Mutations in an antibody Fv modelled against a Salinivirgaceae HNH domain-containing protein

The starting design is an antibody Fv that sits against strands and adjoining loops of an HNH domain-containing protein from Salinivirgaceae. All structures and outcomes here are computational predictions, untested by experiment.

Target: MNNFKCPKCDAYLNICDQIVLAAENEIGQHGLILLHQELGNYTVDFHEKFNVTQGEKLKLYCPACHKNLTSHKTDELAHIVMEDEDGTPFEIHFSKTKGEEATYKIEGKSVEYYGISHPKYLNFFNLSAIK

Starting design: VH: QVQLQQSGAELVKPGASVKLSCKASGYDFTDTYMYWVKQRPGQGLEWIGEINPETGKTNFNEKFKSKATLTVDKSSSTAYMQLSSLTSEDSAVYYCTRGFFFDYWGQGTLVTVSA VL: DIQMTQSPASLSVSVGETVTITCRASENILLALAWYQQKQGKSPQLLVYAAQLLRDGVPSRFSGSGSGTQYSLKINSLQSEDFGSYYCQHLLYTPATFGGGTKLEIK

The two are predicted to dock like this:
Amino acid sequence: MNNFKCPKCDAYLNICDQIVLAAENEIGQHGLILLHQELGNYTVDFHEKFNVTQGEKLKLYCPACHKNLTSHKTDELAHIVMEDEDGTPFEIHFSKTKGEEATYKIEGKSVEYYGISHPKYLNFFNLSAIK
Amino acid sequence: QVQLQQSGAELVKPGASVKLSCKASGYDFTDTYMYWVKQRPGQGLEWIGEINPETGKTNFNEKFKSKATLTVDKSSSTAYMQLSSLTSEDSAVYYCTRGFFFDYWGQGTLVTVSA
Amino acid sequence: DIQMTQSPASLSVSVGETVTITCRASENILLALAWYQQKQGKSPQLLVYAAQLLRDGVPSRFSGSGSGTQYSLKINSLQSEDFGSYYCQHLLYTPATFGGGTKLEIK
């Protein structure tokens, strides 16, 4: 079973099959957003009163320490840590934009990508590591 | 380390106003919302409202909308709550707290409204 | 507004016992729930966030559970420092209302 953690405070972010993040939309509402933990599965849950429109870029935060999860690669992606069953850590970078399906799993120089929008941000990663 | 240091106890007369402060340290003040909570003696906790320290935007519990005013001073990393038209119902401890799940709380400020 | 119904309102128990406190929300709050402990004369302290995740430094005898509208805080093998008041709170949308509280006293 994979675990997901905040890159700053190491707090666990996953409950069952979901990753729990705090979010702020463009109109300044804040809420909780639940992402599917399986890479490439873009199912998301949030309350209907937390207004998120297609194409909207969210601000994403650790629910425990409130670190801004914006990736160091680009402002368009968020960054969290995944640990596999053996405790091996991976960087997970994924789009903060509703409806944009782009995820990158990184171990050292190796990059694995997911989602139909994955070509959009490839230029921010080492191209020699692309499978 | 994250700290929220609140101003000292207030003894005030009915009809007056009071302004409470909450000075933040140990984190980037504009990274998360500041919240205010009321607790009357022997009673539970009531959520008053919130402020986005970057924009100054506020949201209130309807019960407190005409009672409380929230402001911030970014340069001093300080949040303020003004309570107006005080009555005995406003005698309470008032807390500031931060983070989506209220991970740090100030020590509380006791407000006593007495004729 | 979401109504948070917390029970019991008070509980008198001995050290070493196991305690369960419950909190019911008037609508699905999607794990947007926190549990706080407040000792006499002190500020509340966060114990559990996102309904089930334990804050760093909180003893493992505390655990949160639940989903949807039903949530619980369990304290196994109660210690003398655990006596005080406990509150649940939803954080789904404003106003982020609290439960009525549970006062945990030494029997």

Numbering is sequential along each chain. Antibody residues are marked VH or VL, and unmarked residues belong to the target. From CDR-H3, VH F100 lies across A22, H30, G31 and L32, while VH F101 meets L32 and P63. VH Y33 and VH E50 flank H30, and VH T32 and VH R98 hydrogen-bond to H66 and the C65 backbone, respectively. VL L30 rests against L34, F46 and H47, CDR-L2 covers I15, and CDR-L3 reaches H47 and K49. Each design is made from and compared with the best so far, called the template.

VH D31W/VL Y49V is predicted to be strongly deleterious. In the template, VH D31 only grazes Y61 and H66, whereas the framework residue VL Y49 hydrogen-bonds to the Y12 backbone and lies against P63 and A64. Valine lacks both the hydroxyl and the reach of tyrosine, and tryptophan adds considerable bulk. The complex cannot be modelled reliably, and either mutation could be responsible.

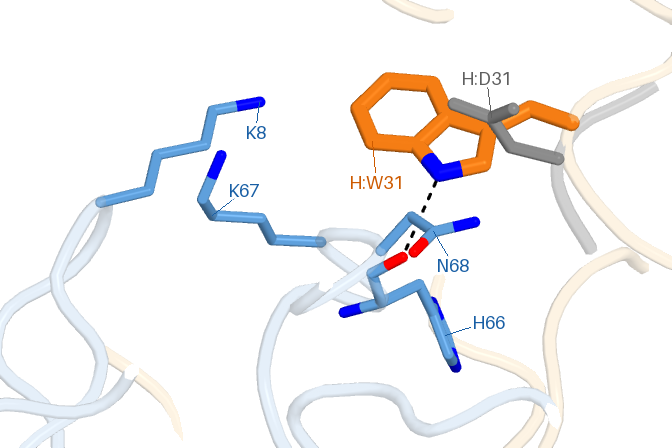
VH D31W near target K8, H66, K67 and N68, with the old side chain gray, the new one orange and target residues blue. Here and below, any dashes link polar atoms that lie close in one sampled model; only those that persist from model to model count as bonds in the text.

With VL L30V, predicted affinity decreases sharply. The leucine in CDR-L1 spans L34, F46 and H47, but valine keeps only H47. A new salt bridge between VL E27 and K49 does not compensate. The shorter side chain probably leaves a hydrophobic patch uncovered.

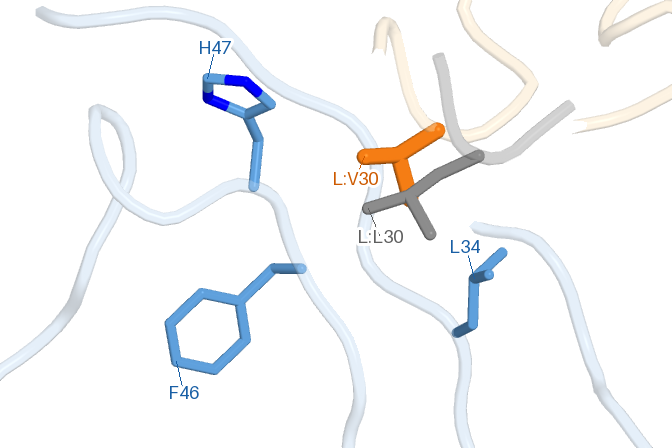
VL L30V with target L34, F46 and H47.

VH Y33N/E50H/F101L is expected to reduce affinity greatly. It replaces the tyrosine that contacts H30 and bonds to the G28 backbone, the glutamate that bonds to H30, and the ring that meets L32 and P63. No dependable binding mode emerges, and this design alone cannot apportion the loss.

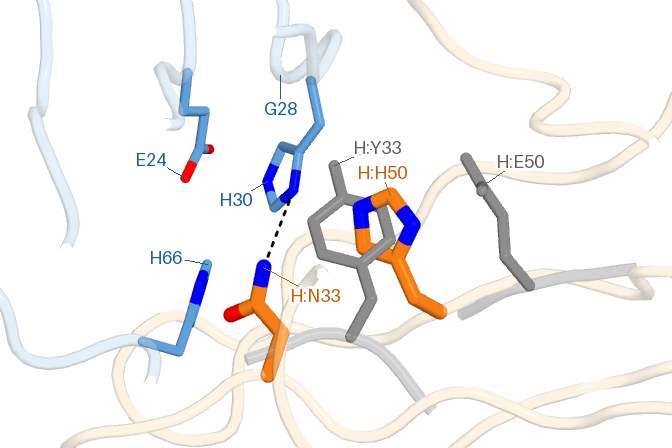
VH Y33N/E50H beside target E24, G28, H30 and H66.

VH F100L/VL L31M/A50Q is predicted to diminish binding severely. Leucine offers less flat surface than the ring lying over A22, H30, G31 and L32. The VL mutations lengthen side chains that only brush I15 and its surroundings. Lost packing and crowding are both plausible, but the modelled arrangement is too uncertain to distinguish them.

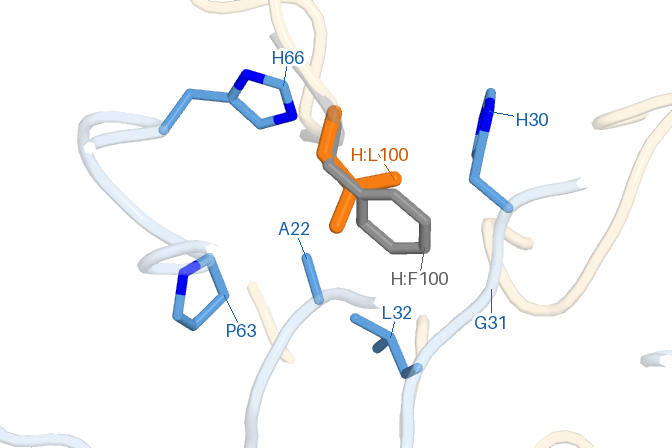
VH F100L among target A22, H30, G31, L32, P63 and H66.

VH F101L alone causes a large decrease in predicted affinity. With the phenylalanine against L32 and P63 replaced, the Fv again finds no well-defined placement. Leucine is also hydrophobic, so the size or flat shape of the ring appears to matter. This mutation could by itself account for the VH Y33N/E50H/F101L result.

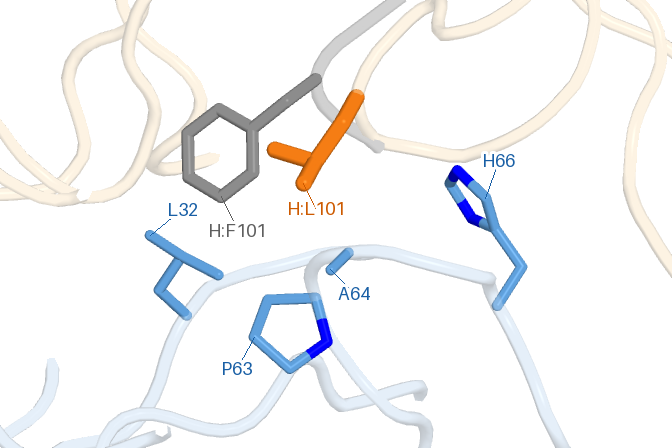
VH F101L with target L32, P63, A64 and H66.

VH K57R/VL A32G/A96S is predicted to be roughly neutral, and the template is unchanged. The arginine in CDR-H2 loses the lysine's hydrogen bond to the I27 backbone, the glycine in CDR-L1 gives up most contact with L32, and VL position 96 makes no persistent contact. The bond from VH R98 to C65 also disappears. These interactions seem individually modest, although compensation among the mutations is possible.

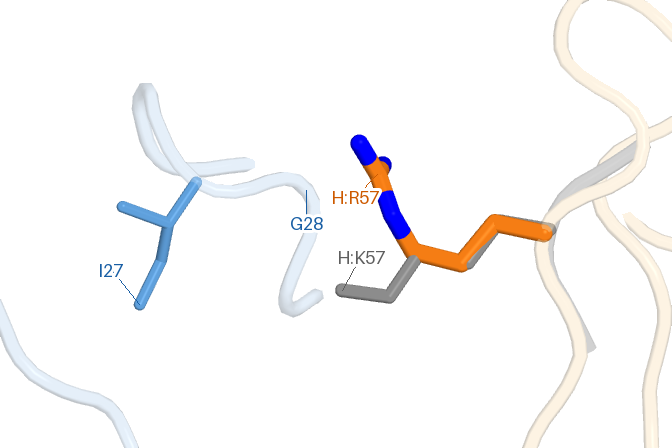
VH K57R next to target I27 and G28.

Predicted affinity increases with VH Y33P/G56D, which becomes the template. Proline in CDR-H1 stays against H30 but gives up the tyrosine's hydrogen bond to the G28 backbone. VH position 56, in CDR-H2, has no lasting target contact before or after. The contacts do not explain the gain. Proline may stiffen its loop, but its effect is not separated from that of the aspartate.

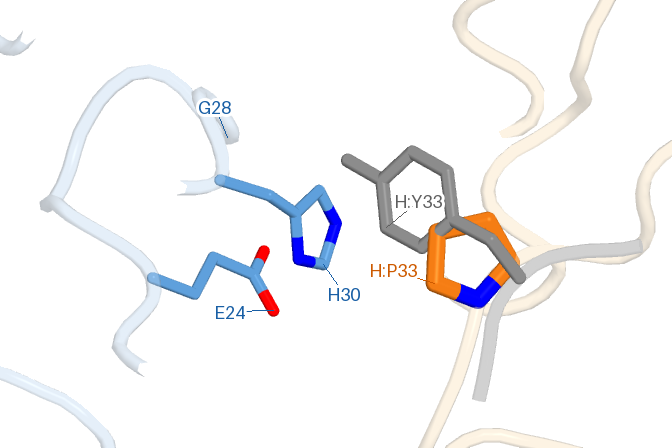
VH Y33P near target E24, G28 and H30.

VH N52I/VL E27L/L53F is expected to reduce affinity substantially. Isoleucine cannot make the hydrogen bond that VH N52 forms with E24, a hydrophobic residue replaces the glutamate near H47, and a larger ring must fit where VL L53 meets I15. Any of these could contribute, and no trustworthy model of the complex is obtained.

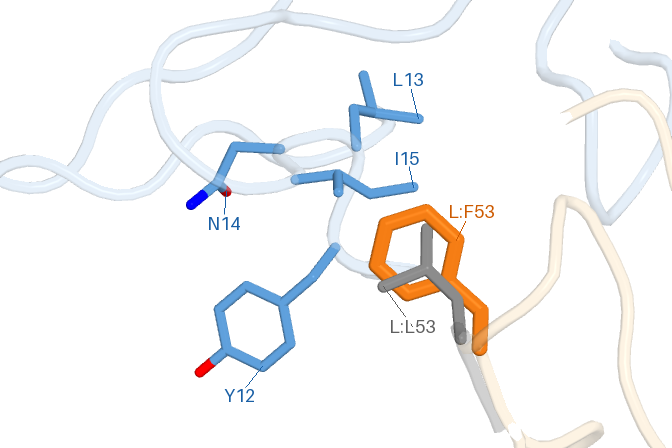
VL L53F alongside target Y12, L13, N14 and I15.

VL L92V is predicted to be beneficial and is carried forward. Valine in CDR-L3 contacts H47, as leucine does. The VL N28 backbone gains a hydrogen bond to H47, while VL Y93 loses one to K49. The smaller side chain may let the histidine settle closer to CDR-L1. The same substitution thus has opposite predicted effects at VL positions 92 and 30, perhaps because only the latter must reach L34 and F46.

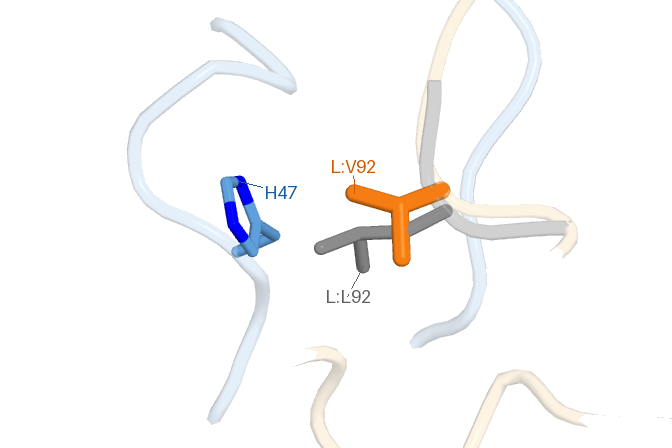
VL L92V beside target H47.

For VH F101L/VL Y93I, predicted affinity falls steeply. The leucine contacts P63 and A64 but no longer L32, and the isoleucine moves from H47 and K49 to Q29 and F50. VH F100 shifts from G31 and L32 toward Y61 and H66, and the bond between VL N28 and H47 is lost. Given its earlier effect alone, VH F101L is the likelier cause, apparently by loosening the hold of CDR-H3 on L32.

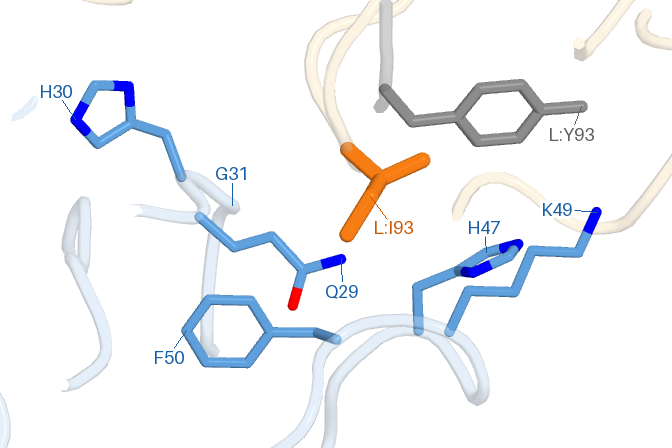
VL Y93I with target Q29, H30, G31, H47, K49 and F50.

VL E27H leaves predicted affinity essentially unchanged and is not retained. The glutamate makes only glancing contact with H47, and histidine has no stable partner on the target. This CDR-L1 position appears to contribute little in this template.

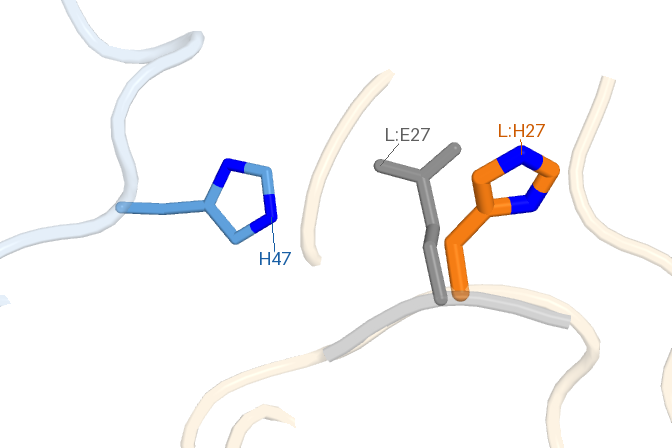
VL E27H near target H47.

VL L91N/Y93T/T94D is predicted to boost binding and forms the new template. Threonine keeps the tyrosine's contact with K49 but releases H47, while VL positions 91 and 94 stay out of regular contact. Elsewhere, VH D31 trades a backbone hydrogen bond to H66 for bonds to Y61 and N68, and VH P33 gains contact with H66. The more polar CDR-L3 may allow the whole Fv to seat slightly differently, but no single mutation can be credited.

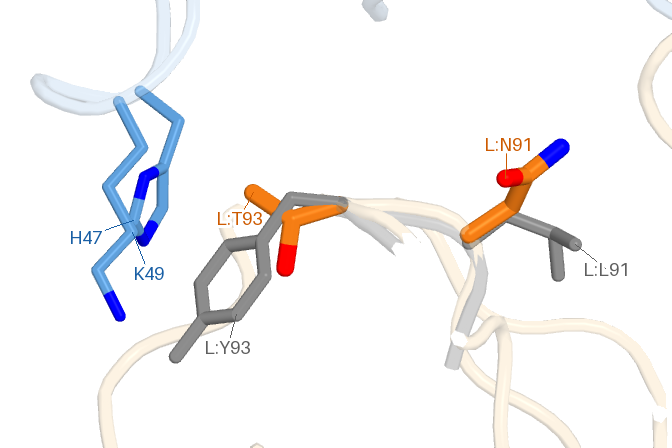
VL Y93T/L91N with target H47 and K49.

VH P33L/VL L30H/Q52V is predicted to be highly deleterious. The leucine keeps H30 but loses H66, and the valine still meets I15. At VL position 30, contact shifts from L34, D45 and F46 to F46 and H47. The bonds from VH D31 to Y61 and N68 disappear, as does the template's salt bridge between VL E27 and K49. Loss of L34 echoes VL L30V and suggests that polar histidine suits this patch poorly, although the other mutations may contribute.

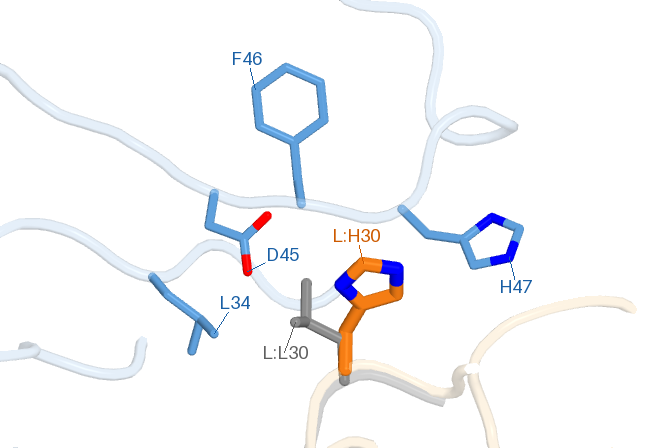
VL L30H against target L34, D45, F46 and H47.

A large drop in predicted affinity follows VL L31G/T93Y/A96S. Glycine removes light contacts with I15, L32 and L34, the restored tyrosine spreads over H47, K49 and F50, and the serine remains out of contact. VH gains hydrogen bonds to H30, E24 and the G28 backbone, but loses those to Y61 and N68, along with a salt bridge from VH E54 to K59. Glycine may loosen CDR-L1, or tyrosine may undo the altered seating. In either case, the new contacts are not enough.

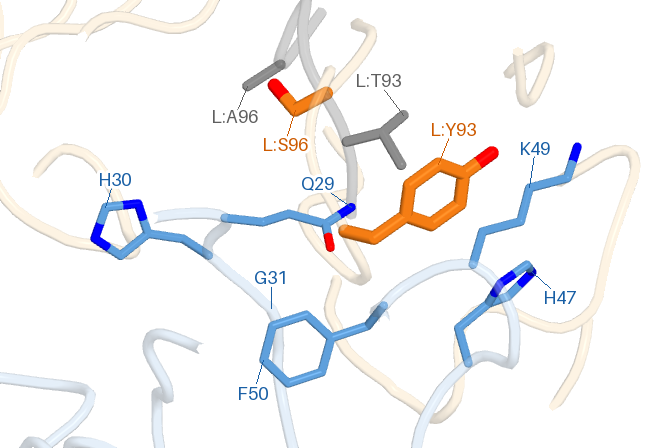
VL T93Y/A96S near target Q29, H30, G31, H47, K49 and F50.

VH D31T/VL L31F is expected to have little net effect on affinity, so the template stays. Threonine loses the aspartate's hydrogen bonds to Y61 and N68. Phenylalanine makes fuller contact with I15 and L34, and VL A50 gains V20 while VL Q52 loses I15. Added hydrophobic packing may offset the polar losses, or both may be minor.

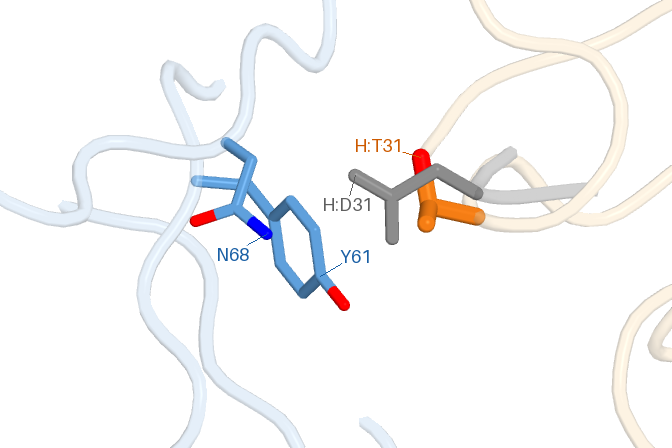
VH D31T with target Y61 and N68.

The best design overall carries VH Y33P/G56D and VL L91N/L92V/Y93T/T94D. Its interface is modelled with confidence, and its predicted affinity is much higher than that of the starting design.

Final design: VH: QVQLQQSGAELVKPGASVKLSCKASGYDFTDTPMYWVKQRPGQGLEWIGEINPETDKTNFNEKFKSKATLTVDKSSSTAYMQLSSLTSEDSAVYYCTRGFFFDYWGQGTLVTVSA VL: DIQMTQSPASLSVSVGETVTITCRASENILLALAWYQQKQGKSPQLLVYAAQLLRDGVPSRFSGSGSGTQYSLKINSLQSEDFGSYYCQHNVTDPATFGGGTKLEIK

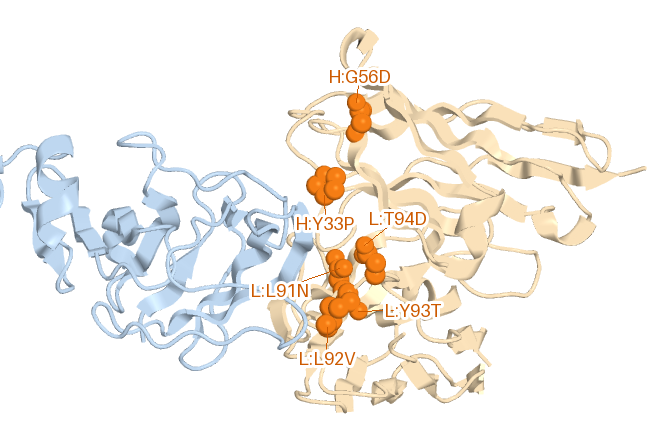
The final complex, with the target pale blue, the Fv pale orange and side chains that differ from the start shown as orange spheres.

The predictions favor a binder that covers the hydrophobic surface around target L32 and L34. The clearest preferences, each supported by a single mutation, are phenylalanine at VH 101 against L32 and P63, leucine at VL 30 reaching L34 and F46, and the smaller valine at VL 92 beside H47. VH F100 over A22 and H30 to L32, VL Y49 against P63 and A64, and VL L53 near I15 also look worth keeping, although they are changed only in combination.

Around this core, the favored design places compact residues, VH P33 against H30 and H66 and VL T93 against K49, within a more polar CDR-L3. It also pairs VH D31 with Y61 and N68, and VH E54 with K59, but individual polar contacts are a weak guide, since several are lost at no net predicted cost. The predictions argue against trading the CDR-H3 rings for leucine, shortening VL L30 or making it polar, and possibly placing glycine at VL 31. New hydrogen bonds at the rim are not expected to make up for lost packing in the core.